# Mutating a minibinder against a CarD-like/TRCF domain

The target was the CarD-like/TRCF RNAP-interacting domain-containing protein of a Chloroflexota bacterium.

Target sequence: MMQFKVGDYVVHFSYGPGQIVNLEKKQLFGGEARLYYEIMTPKNAVWVPVEPGAKSTLRSVTSKSDLSTYRQILKSKPTTLSKEHRVRHLELTDRLKNGSFQILCEVVRDLTAHGWSKPLSDVDAALLRRVYDNVCQEWSITANITIVEANKYIGALLSEAKQAHKDSS

Starting binder sequence: MDRVYAAYDKRTGKLKLAVEVRYDDDPVVVFNEIDGSDPAAIARFLDTLSRRNARRLREAIRRL

Predicted complex (target, then binder):
């Protein structure tokens, strides 16, 4: 049985949020014909095999009823990340491997806070930009708002968190 | 391991580009159909790929 249908909004752990626009049997790269979800993301079409029982690389976008929880996570006290660059990057990469929307929000919160006292490294800044964009894109889909509105909203939440941090330190 | 694919559709003028990437034995295909006369769009797609796959796909395009 298929987990998703045409029209569904999904998130690929590597290629981010998108919409399933087609379900099609294709023969690619000289192999056997396989059934694929065709997923339109902002950058690319991504085709993912429909294969029951295999480990999924897709999840549904988060539900609208859960957004209040993620709002609170983004505003909550950040956790301290390792000062050791290699340890920090490995930890974040491992968490993001099969990251739920909660994990994405936590990474945005924590990595943003990591940059409050010292500028982020180029590697950290690039990672934050990627995860932040994915959070905003998924939020925009779930809340049915524009990406511009989502960016403003999430940015405001992070600014409020920064101010709360300053007031308590 | 990863596989690349390029084809040109003479009827539409579109360049069909694909890369099969394996994640823990779960393959995914990244695909784009680009105006074959738009080098900026081709470059933008290649920039979304690993250096190795971008190089291999660029060579496949060149062979067309």
């Amino acid at each position: 049985m298929m987990q998703f249908k045409v029209g569904d909004y999904v998130v690929h752990f590597s290629y981010g949020p998108g919409q399933i626009v087609n379900l099609e049997k294709k023969q690619l790269f000289g192999g056997e014909a396989r059934l694929y979800y065709e997923i339109m993301t902002p950058k690319n079409a991504v085709w993912v095999p429909v294969e029951p029982g295999a480990k999924s690389t897709l999840r549904s976008v988060t539900s609208k009823s859960d957004l209040s929880t993620y709002r609170q996570i983004l505003k909550s006290k950040p956790t301290t990340l390792s000062k050791e660059h290699r340890v920090r990057h490995l930890e974040l990469t491992d968490r993001l491997k099969n990251g739920s929307f909660q994990i994405l929000c936590e990474v945005v919160r924590d990595l943003t806070a990591h940059g409050w006292s010292k500028p982020l490294s180029d590697v950290d800044a690039a990672l934050l930009r990627r995860v932040y964009d994915n959070v905003c894109q998924e939020w925009s889909i779930t809340a049915n708002i524009t990406i511009v509105e989502a960016n403003k909203y999430i940015g405001a939440l992070l600014s409020e968190a920064k101010q709360a941090h300053k007031d308590s330190s | 391991m990863d596989r690349v694919y390029a084809a040109y559709d003479k009827r539409t003028g579109k360049l069909k580009l694909a890369v099969e990437v394996r994640y823990d034995d779960d393959p995914v295909v990244v695909f784009n159909e680009i105006d074959g006369s738009d080098p900026a769009a081709i470059a933008r797609f290649l920039d979304t790929l690993s250096r190795r796959n971008a190089r291999r796909l660029r060579e496949a395009i060149r062979r067309l």

All structures and binding outcomes described here were predicted by computation rather than measured.

## 1. R3K

The first mutant carried R3K, and predicted binding was essentially unaffected by it. The mutation exchanged one long, positive side chain for another in the binder's first strand. Neither the starting design nor the mutant could be placed reliably on the target, so there were no contacts to compare. The starting design was kept.

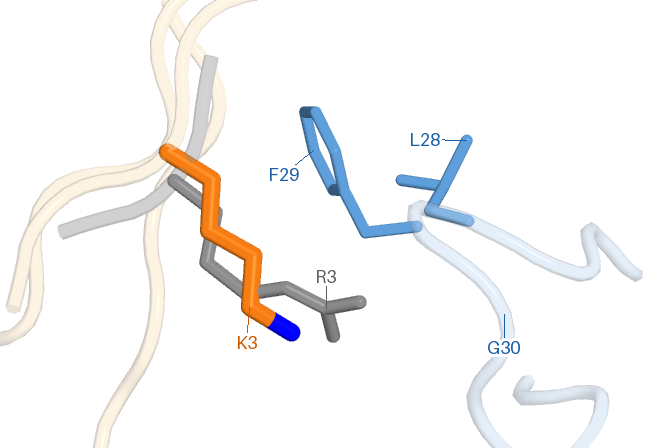
R3K near target L28, F29 and G30, with the old side chain in gray, the new one in orange and target residues in blue. Dashes in these pictures mark polar contacts in a single prediction; a bond that most other predictions lack is treated as absent in the text.

## 2. V29H/F31Y/F45Y

Per the model, binding after V29H/F31Y/F45Y moved downward relative to the starting design. The mutations made two side chains in the binder's third strand and one in its first helix more polar. The binding mode remained uncertain, so contacts could not explain the decline, and no single mutation could be blamed. None was retained.

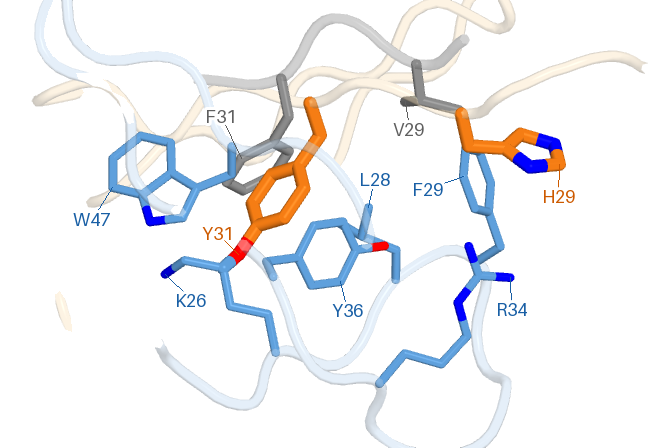
V29H/F31Y near target L28, F29 and W47, with the old binder overlaid on the new pose.

## 3. D26L

For the D26L mutant, predicted binding improved greatly. A well-defined complex appeared, in which the binder's new leucine, in the third strand, rested against E51 in a target loop. An aspartate there would have brought one negative charge close to another. Leucine probably removed that repulsion while offering a nonpolar surface to the glutamate's carbon chain. This mutant became the best design so far.

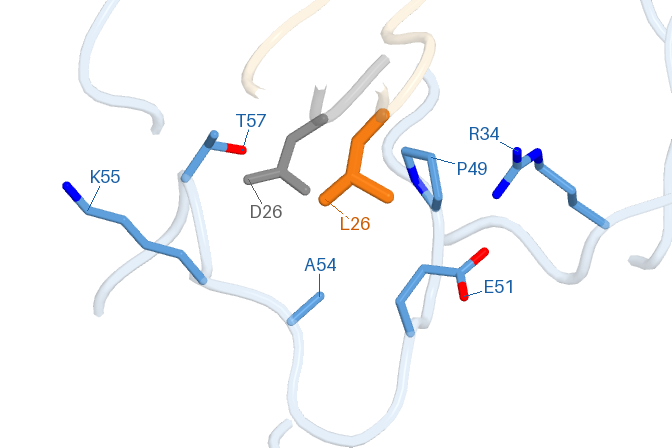
D26L among target R34, P49, E51 and T57.

## 4. P27V

For the P27V mutant, predicted affinity fell sharply relative to the best design so far. The binder's P27, in the third strand, had lain against target R34 and P49, but with valine the model no longer settled on a pose. Proline both restrains the backbone and presents a compact ring, and valine may have failed to replace either property. The proline stayed.

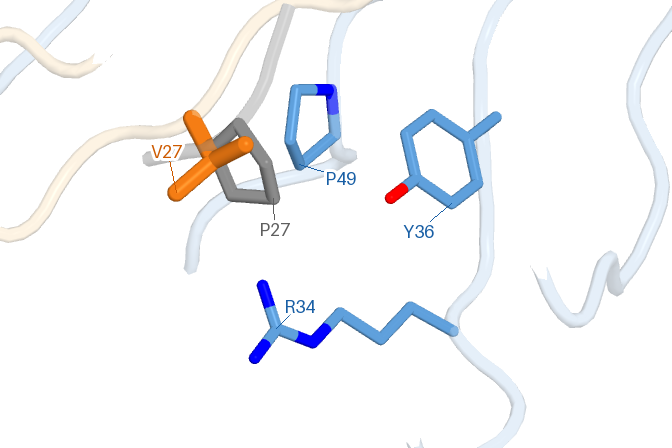
P27V beside target R34, Y36 and P49.

## 5. E20Q

E20Q was examined next, and predicted binding was enhanced by it. In the binder's second strand, glutamate and glutamine both touched F29 in a target loop. Their shapes are similar, but a neutral amide is probably easier to shield from water beside an aromatic ring than a charged carboxylate. The binder's L26 also gained contact with target P49. E20Q joined D26L in the best design so far.

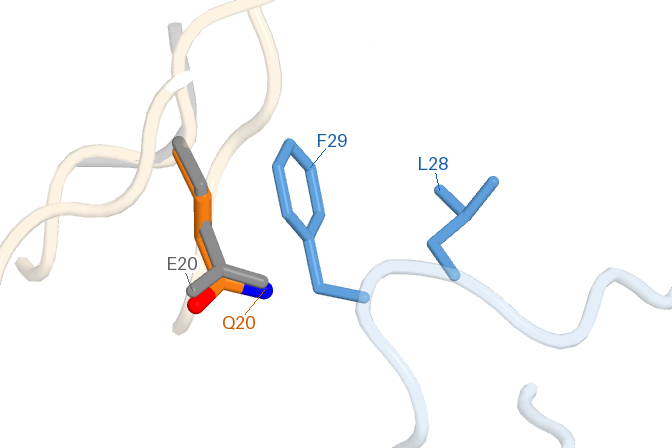
E20Q next to target L28 and F29.

## 6. N32R

After N32R, modelled binding moved downward. The binder's N32, in the third strand, had hydrogen-bonded to target N44 and to the backbone of target K43. Arginine kept the backbone bond and lay against K43, but lost the bond to N44. The shorter, neutral asparagine may have suited this loop somewhat better in this design, and it was kept.

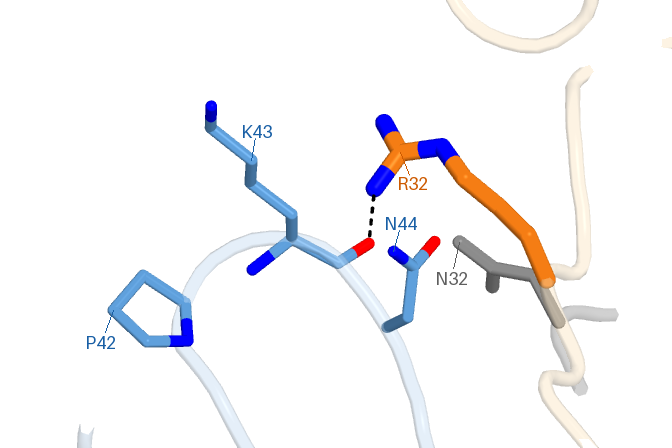
N32R beside target P42, K43 and N44.

## 7. F31K

With F31K, predicted binding deteriorated severely. The binder's F31 had made a backbone-to-backbone hydrogen bond with target A45, as paired β-strands do, while its ring covered target A45 and W47. With lysine, no dependable pose remained. Trading that ring for a flexible, charged chain may have removed packing that this particular design relied on. The mutation was set aside.

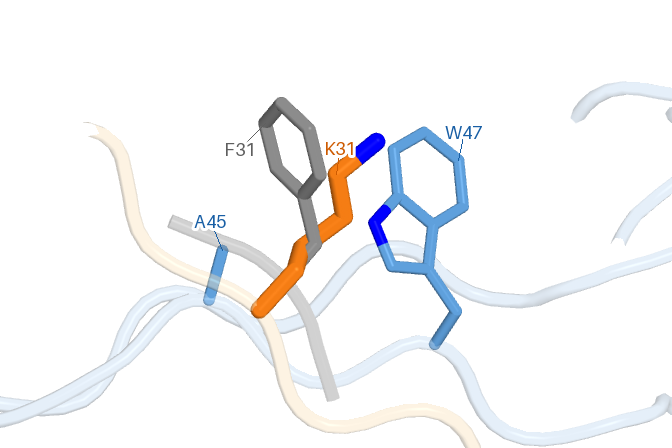
F31K against target A45 and W47.

## 8. Y23H

For the Y23H mutant, computed affinity fell. From the binder's second strand, Y23 had reached across target H12, F13, S14, Y15 and T57, with hydrogen bonds to S14 and Y15. Histidine retained only the packing against H12 and Y15 and the bond to Y15. Its smaller, more polar ring probably covered too little of this patch, and tyrosine was kept.

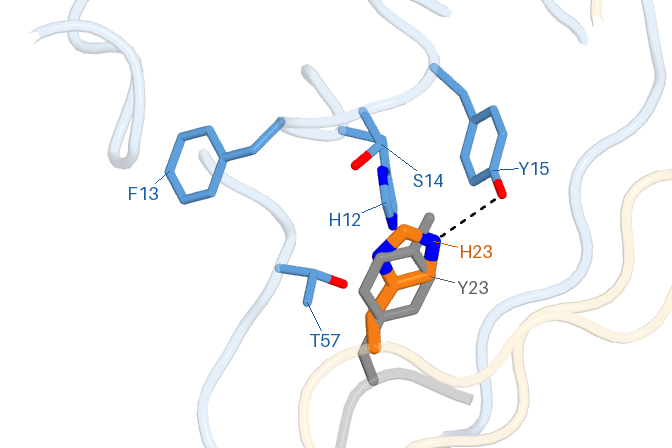
Y23H among target H12, F13, S14, Y15 and T57.

## 9. Y23F/F31K/L49F

Y23F/F31K/L49F was examined as a set, and predicted binding was greatly enhanced by it. The binder's F23 still covered target H12, S14, Y15 and T57, although contact with F13 and the tyrosine's hydrogen bonds were gone. Those bonds were evidently dispensable here. The binder's K31 kept the backbone bond to target A45 and lay against W47, as a lysine's carbon chain can on an indole ring, but gave up packing against A45. In a binder loop, F49 grazed target Y15, where L49 had made no lasting contact with the target.

Elsewhere, binder V30 gained packing against target V46 and binder T48 against target Y15, while binder V29 lost its packing against W47. F31K had been damaging alone, so its effect apparently depended on the accompanying mutations. No one mutation could be credited, and all three were carried into the best design so far.

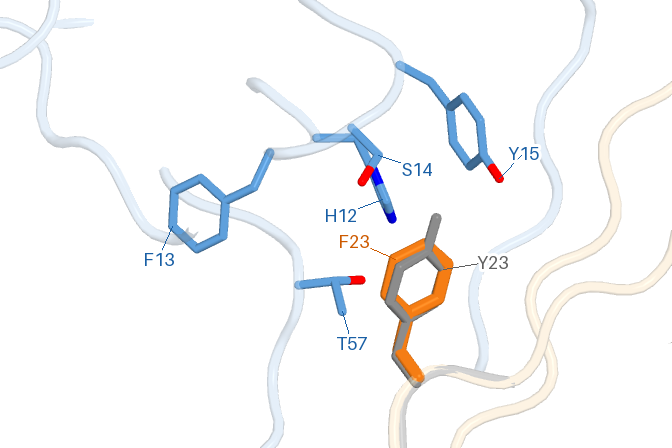
Y23F among target H12, F13, S14, Y15 and T57.

## 10. L26A

Per the model, binding after L26A moved steeply downward. The binder's L26 had bridged target P49, E51 and T57, whereas alanine touched only P49 and P52. Binder D25 gained a backbone hydrogen bond to target R34, but binder R3, Y5 and A18 all lost interactions with target F29. A methyl group was probably too small to fill the leucine's site, allowing the binder to shift. Removing the original negative charge was apparently not sufficient, and leucine stayed.

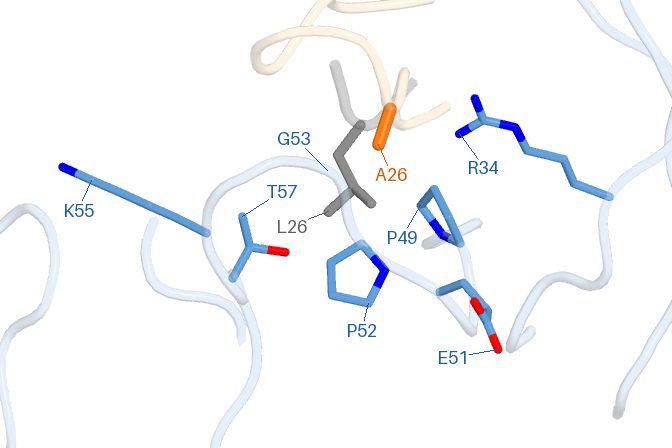
L26A near target P49, E51, P52 and T57.

## 11. F49P

For the F49P mutant, predicted binding deteriorated markedly, and the pose became uncertain. The binder's F49 had only brushed target Y15, so that contact hardly explained so large a loss. Proline lacks a backbone NH and restricts backbone angles, and it may have distorted the binder's loop or disturbed its internal packing. F49 was retained.

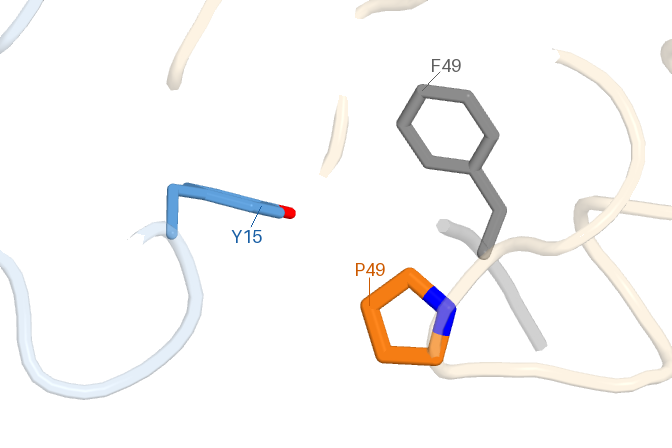
F49P near target Y15, with the mutant overlaid on the earlier design's pose.

## 12. R3W/F23H/P27L

With R3W/F23H/P27L, predicted affinity fell far below that of the best design so far. The binder's R3 had touched target F29 and hydrogen-bonded to its backbone, F23 had covered the patch around target Y15, and P27 had met target R34 and P49. The mutant had no reliable placement. Histidine at 23 and replacement of P27 had each been unfavorable earlier, but the loss could not be divided among the three mutations. All were discarded.

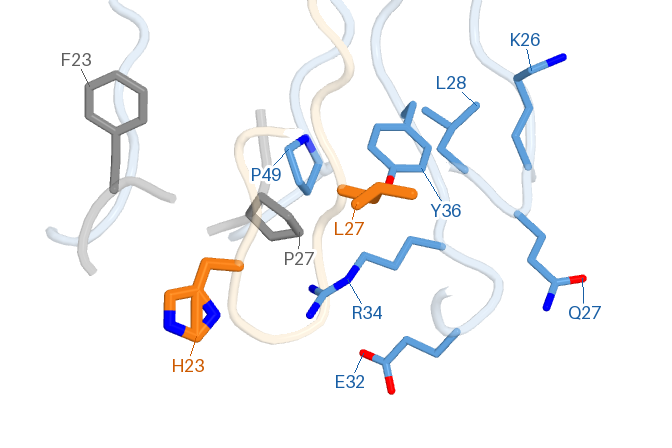
F23H/P27L with target L28, R34, Y36 and P49, the mutant being overlaid on the earlier design's pose.

## 13. R3K/Q20A/L26F

The next mutant combined R3K/Q20A/L26F, and predicted binding was greatly diminished. Binder K3 and A20 still touched target F29, but the arginine's hydrogen bond to its backbone was lost, as was the packing from binder Y5 and A18. Binder F26 met target R34 and P49, leaving the E51 and T57 contacts that leucine had made.

Binder P27 gained contacts with target L28 and F29 and a backbone hydrogen bond to Y36, and binder R22 no longer sat near the like-charged target R34. These apparent gains did not compensate. The binder seemed to have shifted, whether through the bulkier ring, the shorter side chains at F29, or both. The set was dropped.

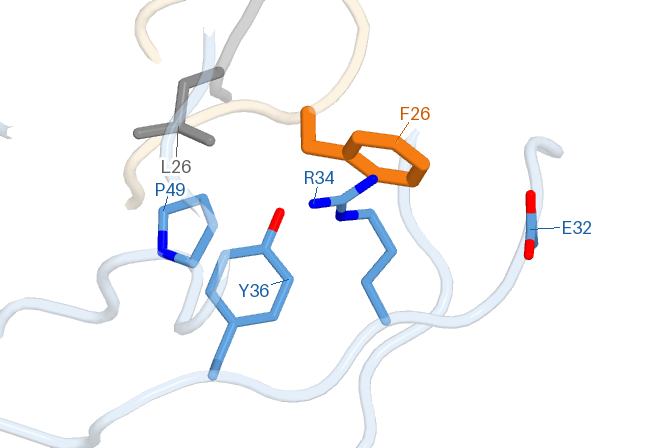
L26F near target E32, R34, Y36 and P49, with the old binder overlaid on the new pose.

## 14. N32R

When N32R was tried on the current best design, modelled binding moved neither clearly up nor down. The binder's arginine again kept the hydrogen bond to the backbone of target K43 and lost the one to N44. The N44 bond therefore seemed less important in this background, although the contacts did not show why. N32 stayed.

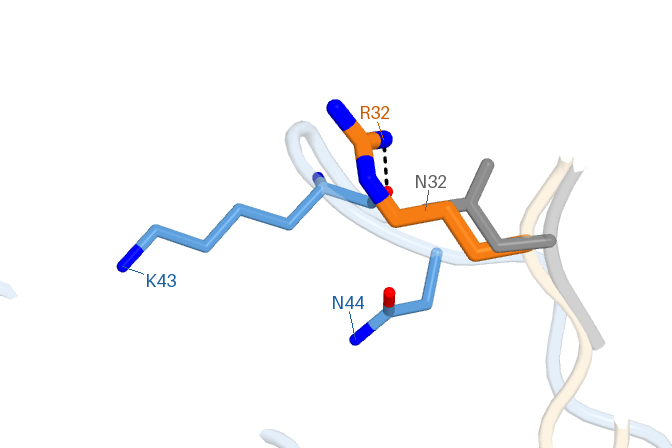
N32R beside target K43 and N44.

## 15. A18L

For the A18L mutant, predicted binding deteriorated sharply. The binder's A18, in the second strand, had sat against target F29, whereas leucine met target W47. Binder V29 regained packing against W47 and binder K31 against A45, and binder R22 moved away from target R34, but binder V30 lost contact with V46. The larger side chain probably did not fit beside F29 and altered how the binder sat. Alanine was kept.

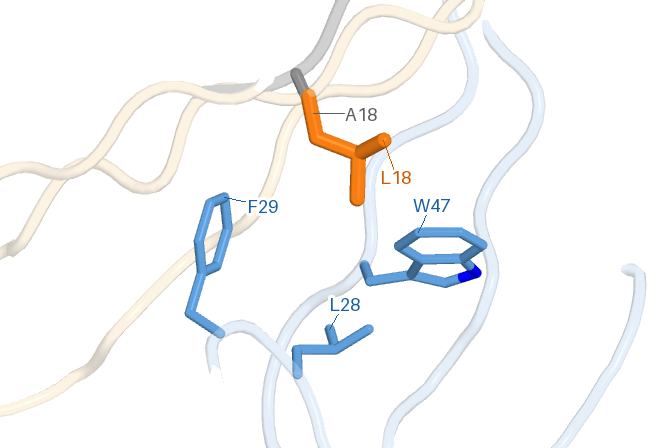
A18L near target L28, F29 and W47.

## 16. V28A

With V28A, computed affinity fell steeply. The binder's V28, in the third strand, had nestled against target Y15 and V48, and with alanine the model found no convincing complex. Removing the valine's methyl groups probably left a gap in this hydrophobic contact. Alanine also favors β-strands less than valine does. V28 remained.

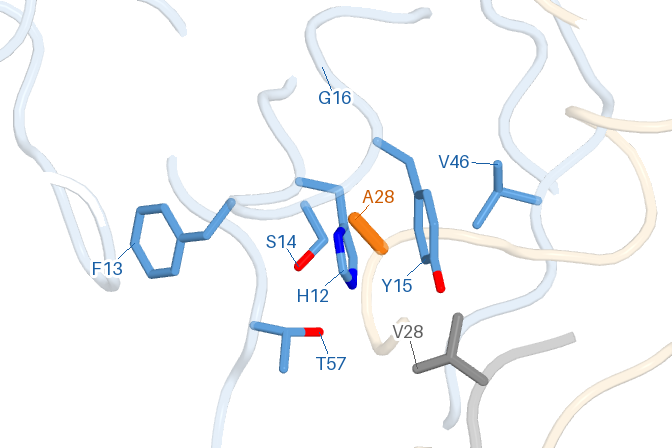
V28A near target Y15, V46 and T57, with the mutant overlaid on the earlier design's pose.

## 17. A18P/V19E/V21Y

A18P/V19E/V21Y was examined in the binder's second strand, and predicted binding was greatly diminished by it. Binder A18 had lain against target F29, while V19 and V21 had made only glancing contact with F29 and Y15, respectively. The mutant could not be positioned with confidence. Proline may have interrupted the strand, and the added charge or bulk may have upset the fold, but these effects were not separated. None of the mutations was kept.

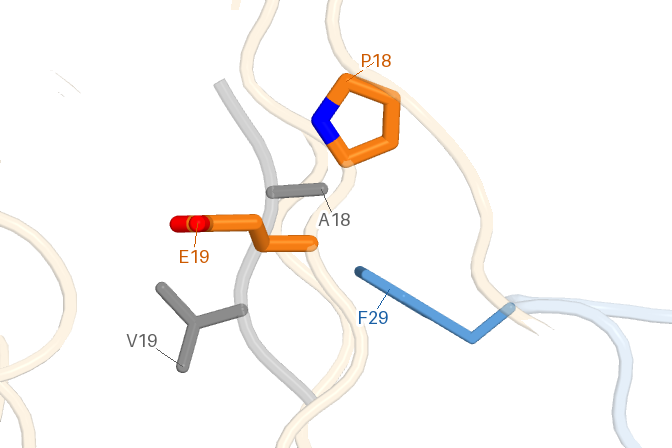
A18P/V19E near target F29, with the mutant overlaid on the earlier design's pose.

## What the predictions favored

The best design overall was mutant 9, which carried E20Q/Y23F/D26L/F31K/L49F. It had a confidently modelled interface and far better predicted binding than the starting design.

Final binder sequence: MDRVYAAYDKRTGKLKLAVQVRFDDLPVVVKNEIDGSDPAAIARFLDTFSRRNARRLREAIRRL

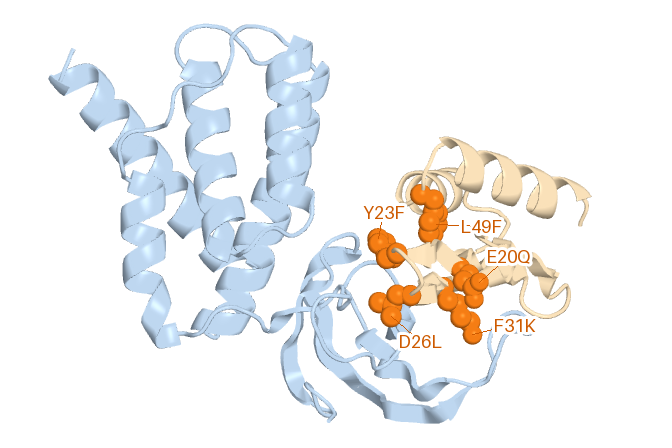
The whole final complex, with the target in pale blue, the binder in pale orange and side chains that differ from the start as orange spheres.

The predictions favored a binder whose third strand paired with the target's strand, through backbone hydrogen bonds from binder V29 to W47 and from binder K31 to A45. Along that binder strand, they favored leucine at 26 against target P49, E51 and T57, proline at 27 against R34 and P49, and valine at 28 against Y15 and V48. Binder V30 added nonpolar packing against target Y15, N44 and V46. Asparagine at 32 bonded to the target's K43 and N44, although arginine was tolerated in the final background.

On one flank, the target's patch around H12 and Y15 favored a six-membered aromatic ring at binder position 23, with no apparent need for a hydroxyl. On the other, target F29 was surrounded by binder R3, Y5, A18, Q20 and V29, with a small side chain preferred at 18 and a neutral amide preferred over an acid at 20.

The predictions argued against aspartate or alanine at binder position 26, replacing P27, shrinking V28, enlarging A18, histidine at 23 and proline at 49. Lysine at 31 was favorable only as part of Y23F/F31K/L49F, and the model gave no support for introducing it alone.